Designing a minibinder against Prosthecobacter lysozyme

An arginine stands out at this site on a lysozyme from Prosthecobacter sp., its long, positively charged side chain lying beside a helical surface rich in small alanines. A 72-residue minibinder began with its strands laid across that surface and its loops reaching toward a nearby lysine.

Target sequence: MPRQVNNATLELVRSFEGLYLEAYRDEAGVWTIGYGHTGFDIAGGAVKPGRKLADENEALAILRVDLDNVAKDVEKLLLIRPKAELNDNQFGALVSFAFNVGIGNLEKSALLRRLNGRDYLGTIPEFAKWNRCNGKVLRGLTRRRNAEAALFCSFPPPVISAS

Starting binder: MVEIFNNTAVILEGDMMYLARLEDGIIDLVGYKIPDDPDDDNTKVVLDVQIEMDDIEELTEELFLELVEEYK

A model of the two together, with the target as the first chain:
Amino acid sequence: MPRQVNNATLELVRSFEGLYLEAYRDEAGVWTIGYGHTGFDIAGGAVKPGRKLADENEALAILRVDLDNVAKDVEKLLLIRPKAELNDNQFGALVSFAFNVGIGNLEKSALLRRLNGRDYLGTIPEFAKWNRCNGKVLRGLTRRRNAEAALFCSFPPPVISAS
Amino acid sequence: MVEIFNNTAVILEGDMMYLARLEDGIIDLVGYKIPDDPDDDNTKVVLDVQIEMDDIEELTEELFLELVEEYK
Repeated sequence: MPRQVNNATLELVRSFEGLYLEAYRDEAGVWTIGYGHTGFDIAGGAVKPGRKLADENEALAILRVDLDNVAKDVEKLLLIRPKAELNDNQFGALVSFAFNVGIGNLEKSALLRRLNGRDYLGTIPEFAKWNRCNGKVLRGLTRRRNAEAALFCSFPPPVISAS
Repeated sequence: MVEIFNNTAVILEGDMMYLARLEDGIIDLVGYKIPDDPDDDNTKVVLDVQIEMDDIEELTEELFLELVEEYK
């Protein structure tokens, strides 16, 4: 079973993408819909002008598929064994990062190199380096990288044993 | 702006990233100096202290930066 992102990751990405029920062109000229969905949808077609989603639930369903597809690509780049050594928050932070900056940027990043070397502490500040668009620091990207670093560092809630 | 997730708070001020992680009434407050070039591996730890704190949500931007100034 391919590893899936947890709900914390879904919520993080949803919070930064904004919801659009009608296709629009983003600042880079890319047709976008739902929560940051671009390119091919489930049917393999590009987002087209005039496309509409029925409601937020449809947009969330698309986002889950998008994140699961990115998660498959991220898994191919991870060298850590056993795979469970990387917890679901850490995995989700990587998937959120790759979803936003692209799998190719993750692949070539010092972030991934440090992580695959098990330098978990050195991985954290690498998120902050990816906050530019066209050479300019964007506050929205900075906030997003900070949230991904926070997710990467966070523990799941403690397990409470009933006695 | 401070981004908080569960037990962790993060802020980036200029080229300085500060991270506070709460566990058992103590935050680990770490500061990193971030080089401008993402391919530059000259990231330096410039702050690494422990502070008593009961609730990560107390870390407003103002308090976070005050703690950084006090302990740097």

The arginine is the target's R143, and the lysine its K129. All structures and all gains or losses in binding were computed, and none was checked by experiment. Each candidate was built from, and compared with, the best design up to that point, called the baseline.

1. The first candidate carried T8V and I11G in the binder's second strand. T8 had rested on the target's A150, while I11 only grazed N146. Together the changes made the predicted interaction much stronger, and the candidate became the baseline. V8 reached the target's C153 and S154 as well as A150, and G11 stayed marginal. Trading a hydroxyl for a methyl probably suited this mostly nonpolar patch, though neither change was tested alone.

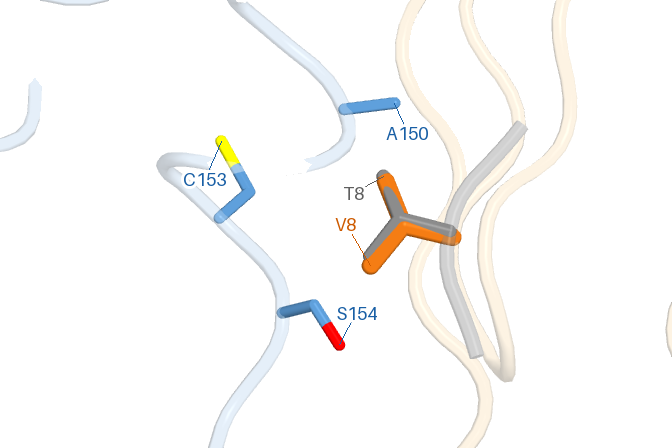
T8V beside target A150, C153 and S154, with the old side chain gray, the new one orange and target residues blue. Throughout, dashed lines are the polar contacts of just the one model drawn; the text counts only contacts that most of the models share.

2. F5I altered the first strand, where the ring had touched the target's A8, A150, L151 and S154. L19R replaced a third-strand leucine lying against I124 and C153. Predicted affinity improved, and both changes were carried forward. I5 settled on A147, A150 and L151, while R19 kept only C153. A compact, branched side chain may have fitted the alanine surface better than a ring.

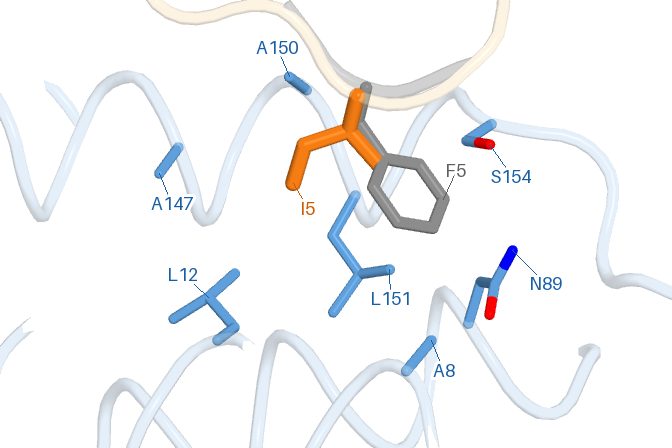
F5I among target residues including A147, A150 and L151.

3. I5H came with M17A. The binder's I5 had covered A147, A150 and L151, and its third-strand M17 had covered I124, P125 and A128. The modelled grip loosened sharply, and no reliable bound arrangement emerged. Putting a polar ring at one nonpolar patch while stripping a side chain from another plausibly weakened two footholds at once.

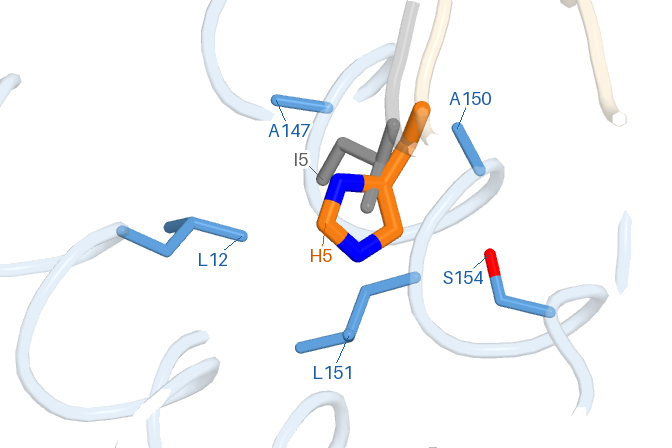
I5H with target A147, A150 and L151.

4. I5V shortened the same isoleucine, and I34G removed a loop side chain that had leaned on the target's P125 and K129. The bottom line was much poorer predicted binding. V5 kept all its partners, but G34 had no lasting contact. The binder's L12 also left T142, and its D41 lost a salt bridge to R113. Glycine may have cost both packing and loop rigidity.

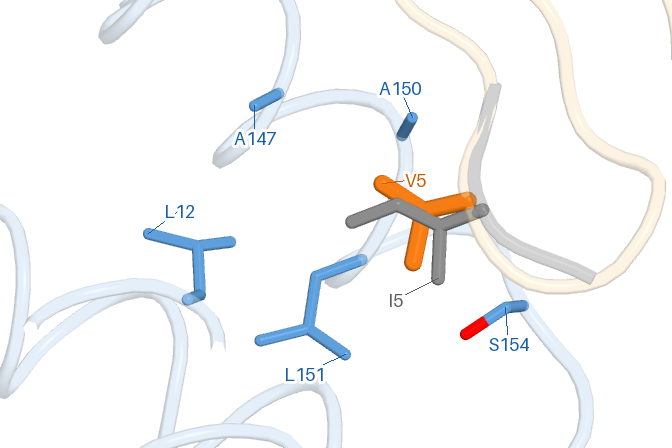
I5V with target A147, A150 and L151.

5. This candidate combined E3H and E23N. In the first strand, E3 had formed a salt bridge with the target's R143 and lain against N146 and A147; third-strand E23 had no regular partner. Relative to the baseline, the computed interaction was far weaker. H3 kept N146 and A147 but lost R143, N23 touched F155, and I5 slipped off A147. Losing the charge pair was a likely contributor.

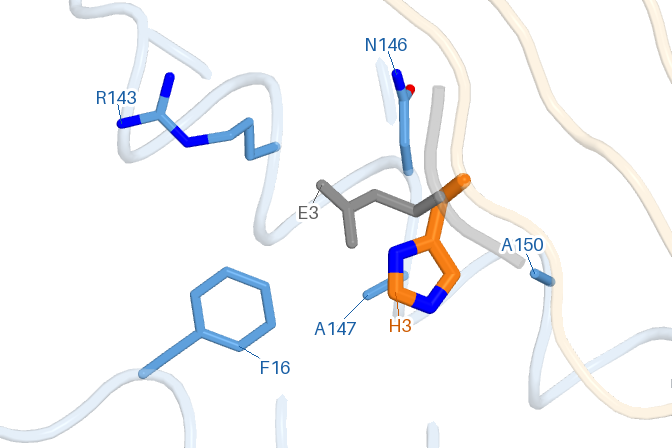
E3H near target R143, N146 and A147.

6. L12R replaced a second-strand leucine resting on the target's A128 and T142. Y32Q replaced a fourth-strand tyrosine that had covered L121, I124 and P125 and hydrogen-bonded to the L121 backbone. Predicted affinity fell steeply. R12 traded its packing for a hydrogen bond to the A128 backbone, and Q32 kept its hydrogen bond but lost I124. Polar replacements apparently served these surfaces poorly, despite some packing gained elsewhere.

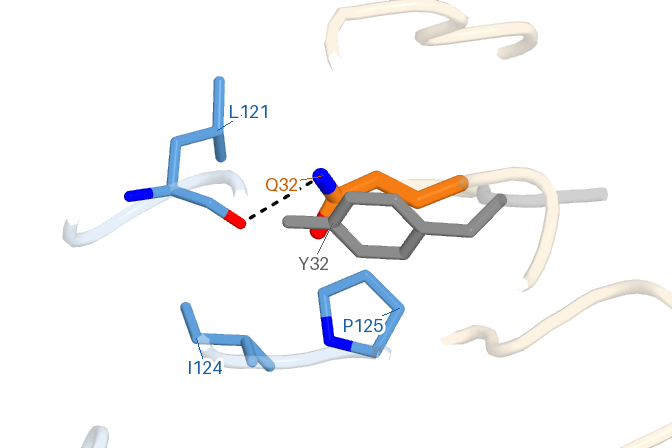
Y32Q beside target L121, I124 and P125.

7. I5L and V8F changed neighbours on the same target surface, where I5 had touched A147, A150 and L151, and V8 had touched A150, C153 and S154. The predicted hold became far looser, with no trustworthy placement of the binder. A phenyl ring may have been too bulky where valine sat close to the helix, although leucine's different branching could also have mattered.

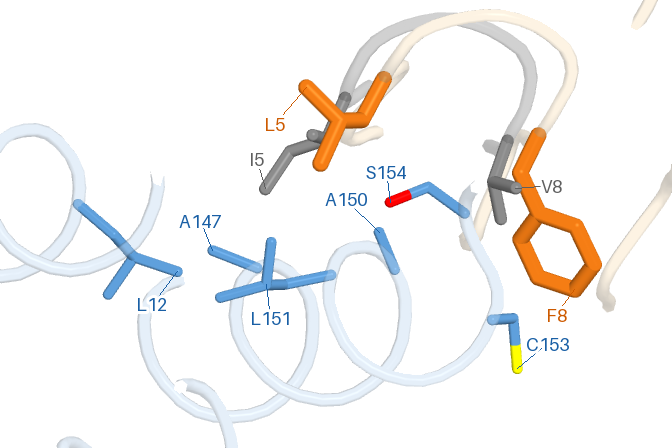
I5L and V8F with target residues including A150, L151, C153 and S154.

8. E3D shortened the acid paired with the target's R143, and L12I reshaped the side chain lying on A128 and T142. The result was much poorer computed binding. Yet D3 kept the salt bridge and added a hydrogen bond to N146, while I12 kept its partners and also reached N146. The contacts did not explain the loss, a reminder that chemically conservative changes need not be harmless.

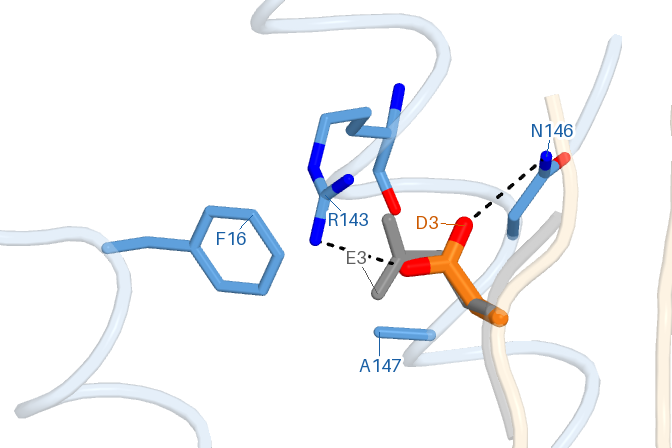
E3D near target R143, N146 and A147.

9. E3M replaced the glutamate that had bridged to R143, and I5V trimmed the isoleucine over A147, A150 and L151. The pair weakened the predicted interaction. M3 still lay against R143, N146 and A147 but could form no salt bridge, and V5 touched the same residues as before. The missing charge, the smaller side chain, or both could have been responsible.

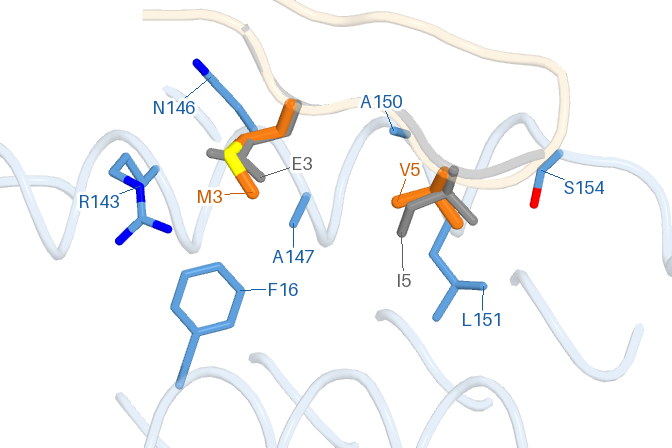
E3M and I5V with target residues including R143, A147 and L151.

10. D36S and D40T removed two acids from a binder loop. D36 had only brushed the target's R132, and D40 had hydrogen-bonded through its backbone to K129. Affinity was predicted to diminish. T40 kept that bond, S36 had no steady partner, and the binder's T43 gained a hydrogen bond to E126. However, D41 lost its salt bridge to R113 and Y32 left I124. A less negative loop may have been less attracted to this basic region.

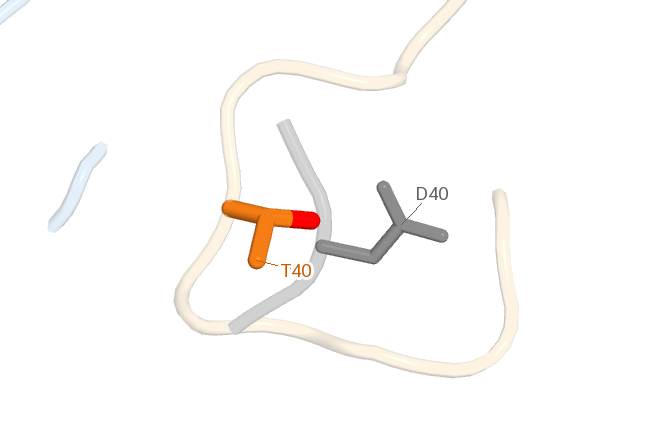
D40T, with no target residue close enough to be drawn.

11. R19D and R21W replaced two third-strand arginines, which had rested on the target's C153 and F155 respectively. The modelled grip slackened greatly, and the binder could not be placed with confidence. A short acid beside nonpolar C153 or a bulky indole beside F155 could each have been disruptive, but their effects could not be separated.

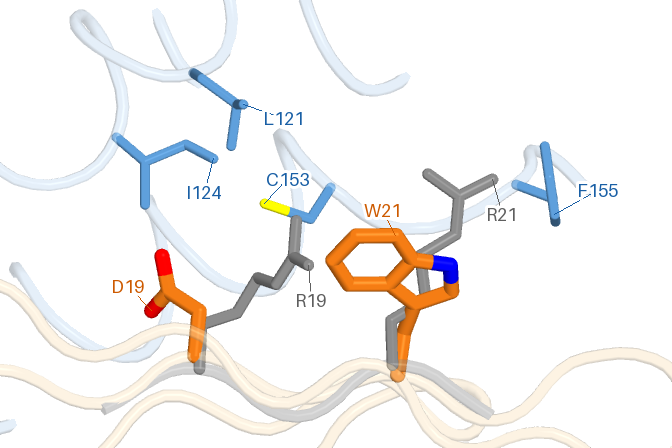
R19D and R21W laid onto the earlier design's pose, with target L121, I124, C153 and F155.

12. M1K changed the binder's first residue, which had lain against R139, T142 and R143 with a backbone hydrogen bond to N146. I5L again altered the contact with A147, A150 and L151. On balance, predicted binding was far poorer. K1 put a positive charge close to R143 and lost its other contacts, while L5 lost A147. Charge repulsion and a poorer fit were both plausible causes.

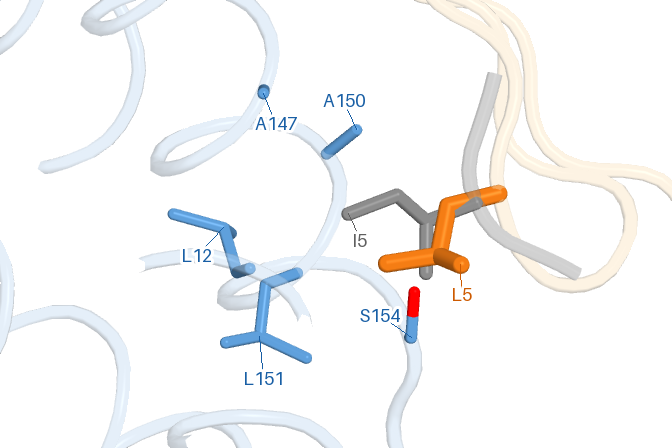
I5L with target A147, A150 and L151.

13. I5H returned with I34Y, replacing the isoleucines over the target's alanine patch and against its P125 and K129. The computed interaction became much weaker, and no dependable complex was found. Both candidates containing H5 ended this way, which cast suspicion on a polar ring there without clearing Y34.

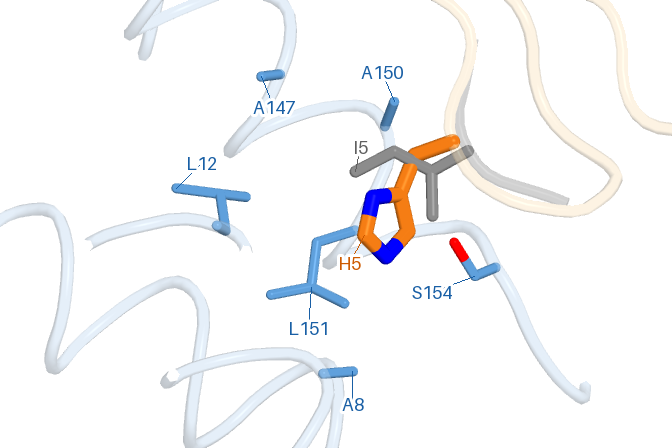
I5H among target residues including A147, A150 and L151.

14. M1D and M17L replaced two methionines. M1 had touched R139, T142 and R143, and M17 had touched I124, P125 and A128. Predicted affinity rose, and this candidate became the baseline. D1 gave up T142 but formed a salt bridge with R139 and kept the backbone bond to N146. L17 retained I124 and P125. An acid beside two arginines offered a sensible explanation, though the less flexible leucine may have helped too.

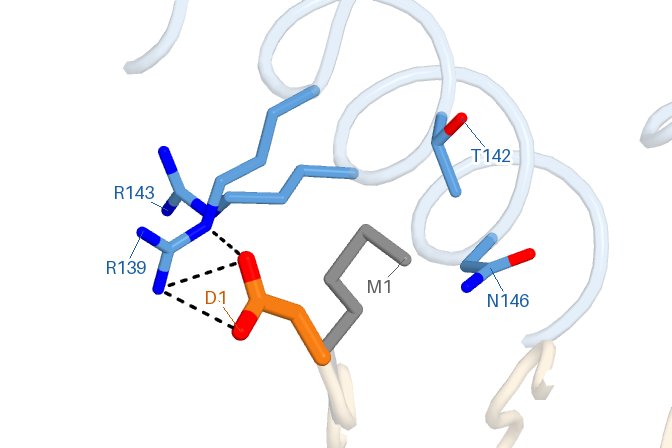
M1D with target R139, T142, R143 and N146.

15. R19V shortened the residue lying on the target's C153, and I56L changed a loop residue with no steady target contact. The predicted grip neither tightened nor loosened appreciably, so the baseline stood. V19 only skimmed I124 and C153, and L56 stayed out of contact. The binder's L17 gained A128 while Y32 lost I124. The positive charge at position 19 therefore seemed dispensable.

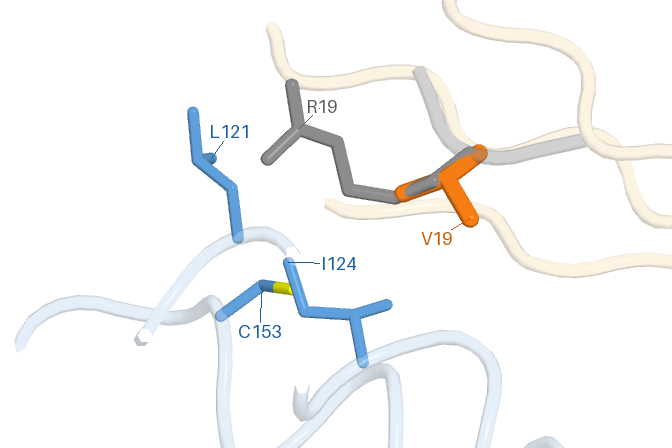
R19V near target L121, I124 and C153.

16. D1V replaced the aspartate paired with R139, and N7Y replaced a loop asparagine that had just reached the target's S154. The bottom line was poorer modelled binding. V1 touched R139, T142 and R143 and kept the backbone bond, but the salt bridge was gone, and Y7 found no lasting partner. This was consistent with charge mattering more than packing at position 1.

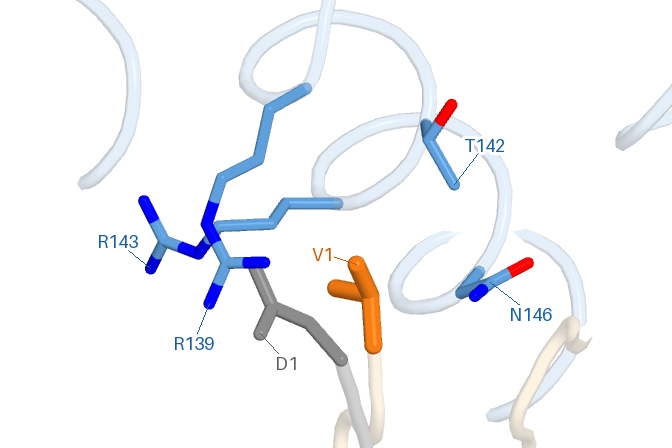
D1V with target R139, T142, R143 and N146.

17. R21K replaced an arginine hydrogen-bonded to the target's C153 backbone, and I56L again changed a residue outside the interface. The predicted interaction was about as strong as before, and neither change was kept. K21 preserved the hydrogen bond and also touched F155, suggesting that either long, basic donor could serve.

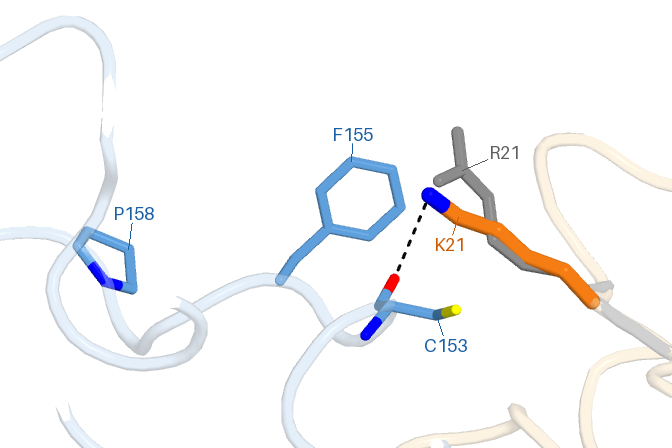
R21K with target C153, F155 and P158.

18. D1W and D40E replaced the aspartate bridging to R139 and the one whose backbone bonded to K129. Computed affinity dropped substantially. W1 still lay against R139 and R143, without the salt bridge, and E40 kept its backbone bond. The binder's D41 traded a backbone bond to R114 for a salt bridge with it, but also came near the like-charged E126. Both the lost charge pair and the shifted loop may have contributed.

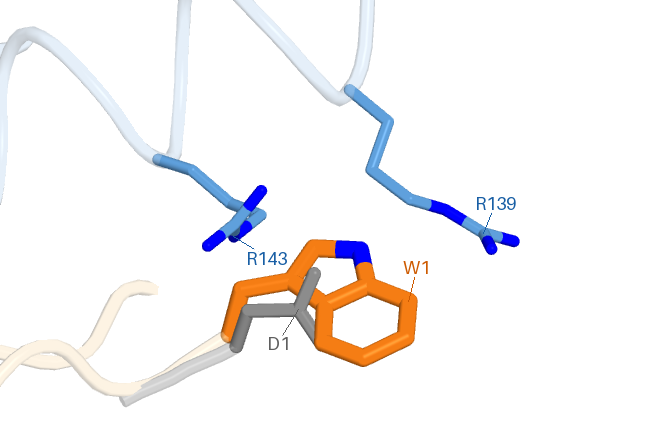
D1W beside target R139 and R143.

The best design was candidate 14, which carried M1D, F5I, T8V, I11G, M17L and L19R. It was predicted to bind far better than the starting design, with a confidently modelled interface.

Final binder: DVEIINNVAVGLEGDMLYRARLEDGIIDLVGYKIPDDPDDDNTKVVLDVQIEMDDIEELTEELFLELVEEYK

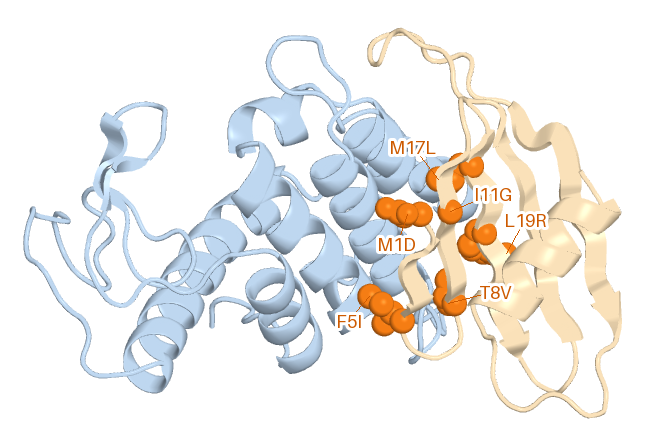
The final complex, with the target pale blue, the binder pale orange and side chains that differ from the start as orange spheres.

Because changes came in pairs, the preferences at single positions remained inferences. The predictions favored acids facing the target's arginines: binder D1 at R139 and E3 at R143. Over the target's A147, A150 and L151 and the adjoining C153, they favored compact, branched nonpolar residues, namely binder I5, V8 and V10, with L12 nearby on T142. Binder L17, Y32 and I34 covered the target's I124 and P125, and an acidic loop faced K129 and R113. Binder position 21 accepted arginine or lysine, and position 19 arginine or valine.

The predictions argued against a positive or neutral replacement for D1, any tested substitute for E3 or I5, and a bulky ring at position 8. They also disfavored candidates that stripped nonpolar side chains from positions 12, 17, 32 or 34, removed the loop acids at 36 and 40, or combined an acid at 19 with tryptophan at 21.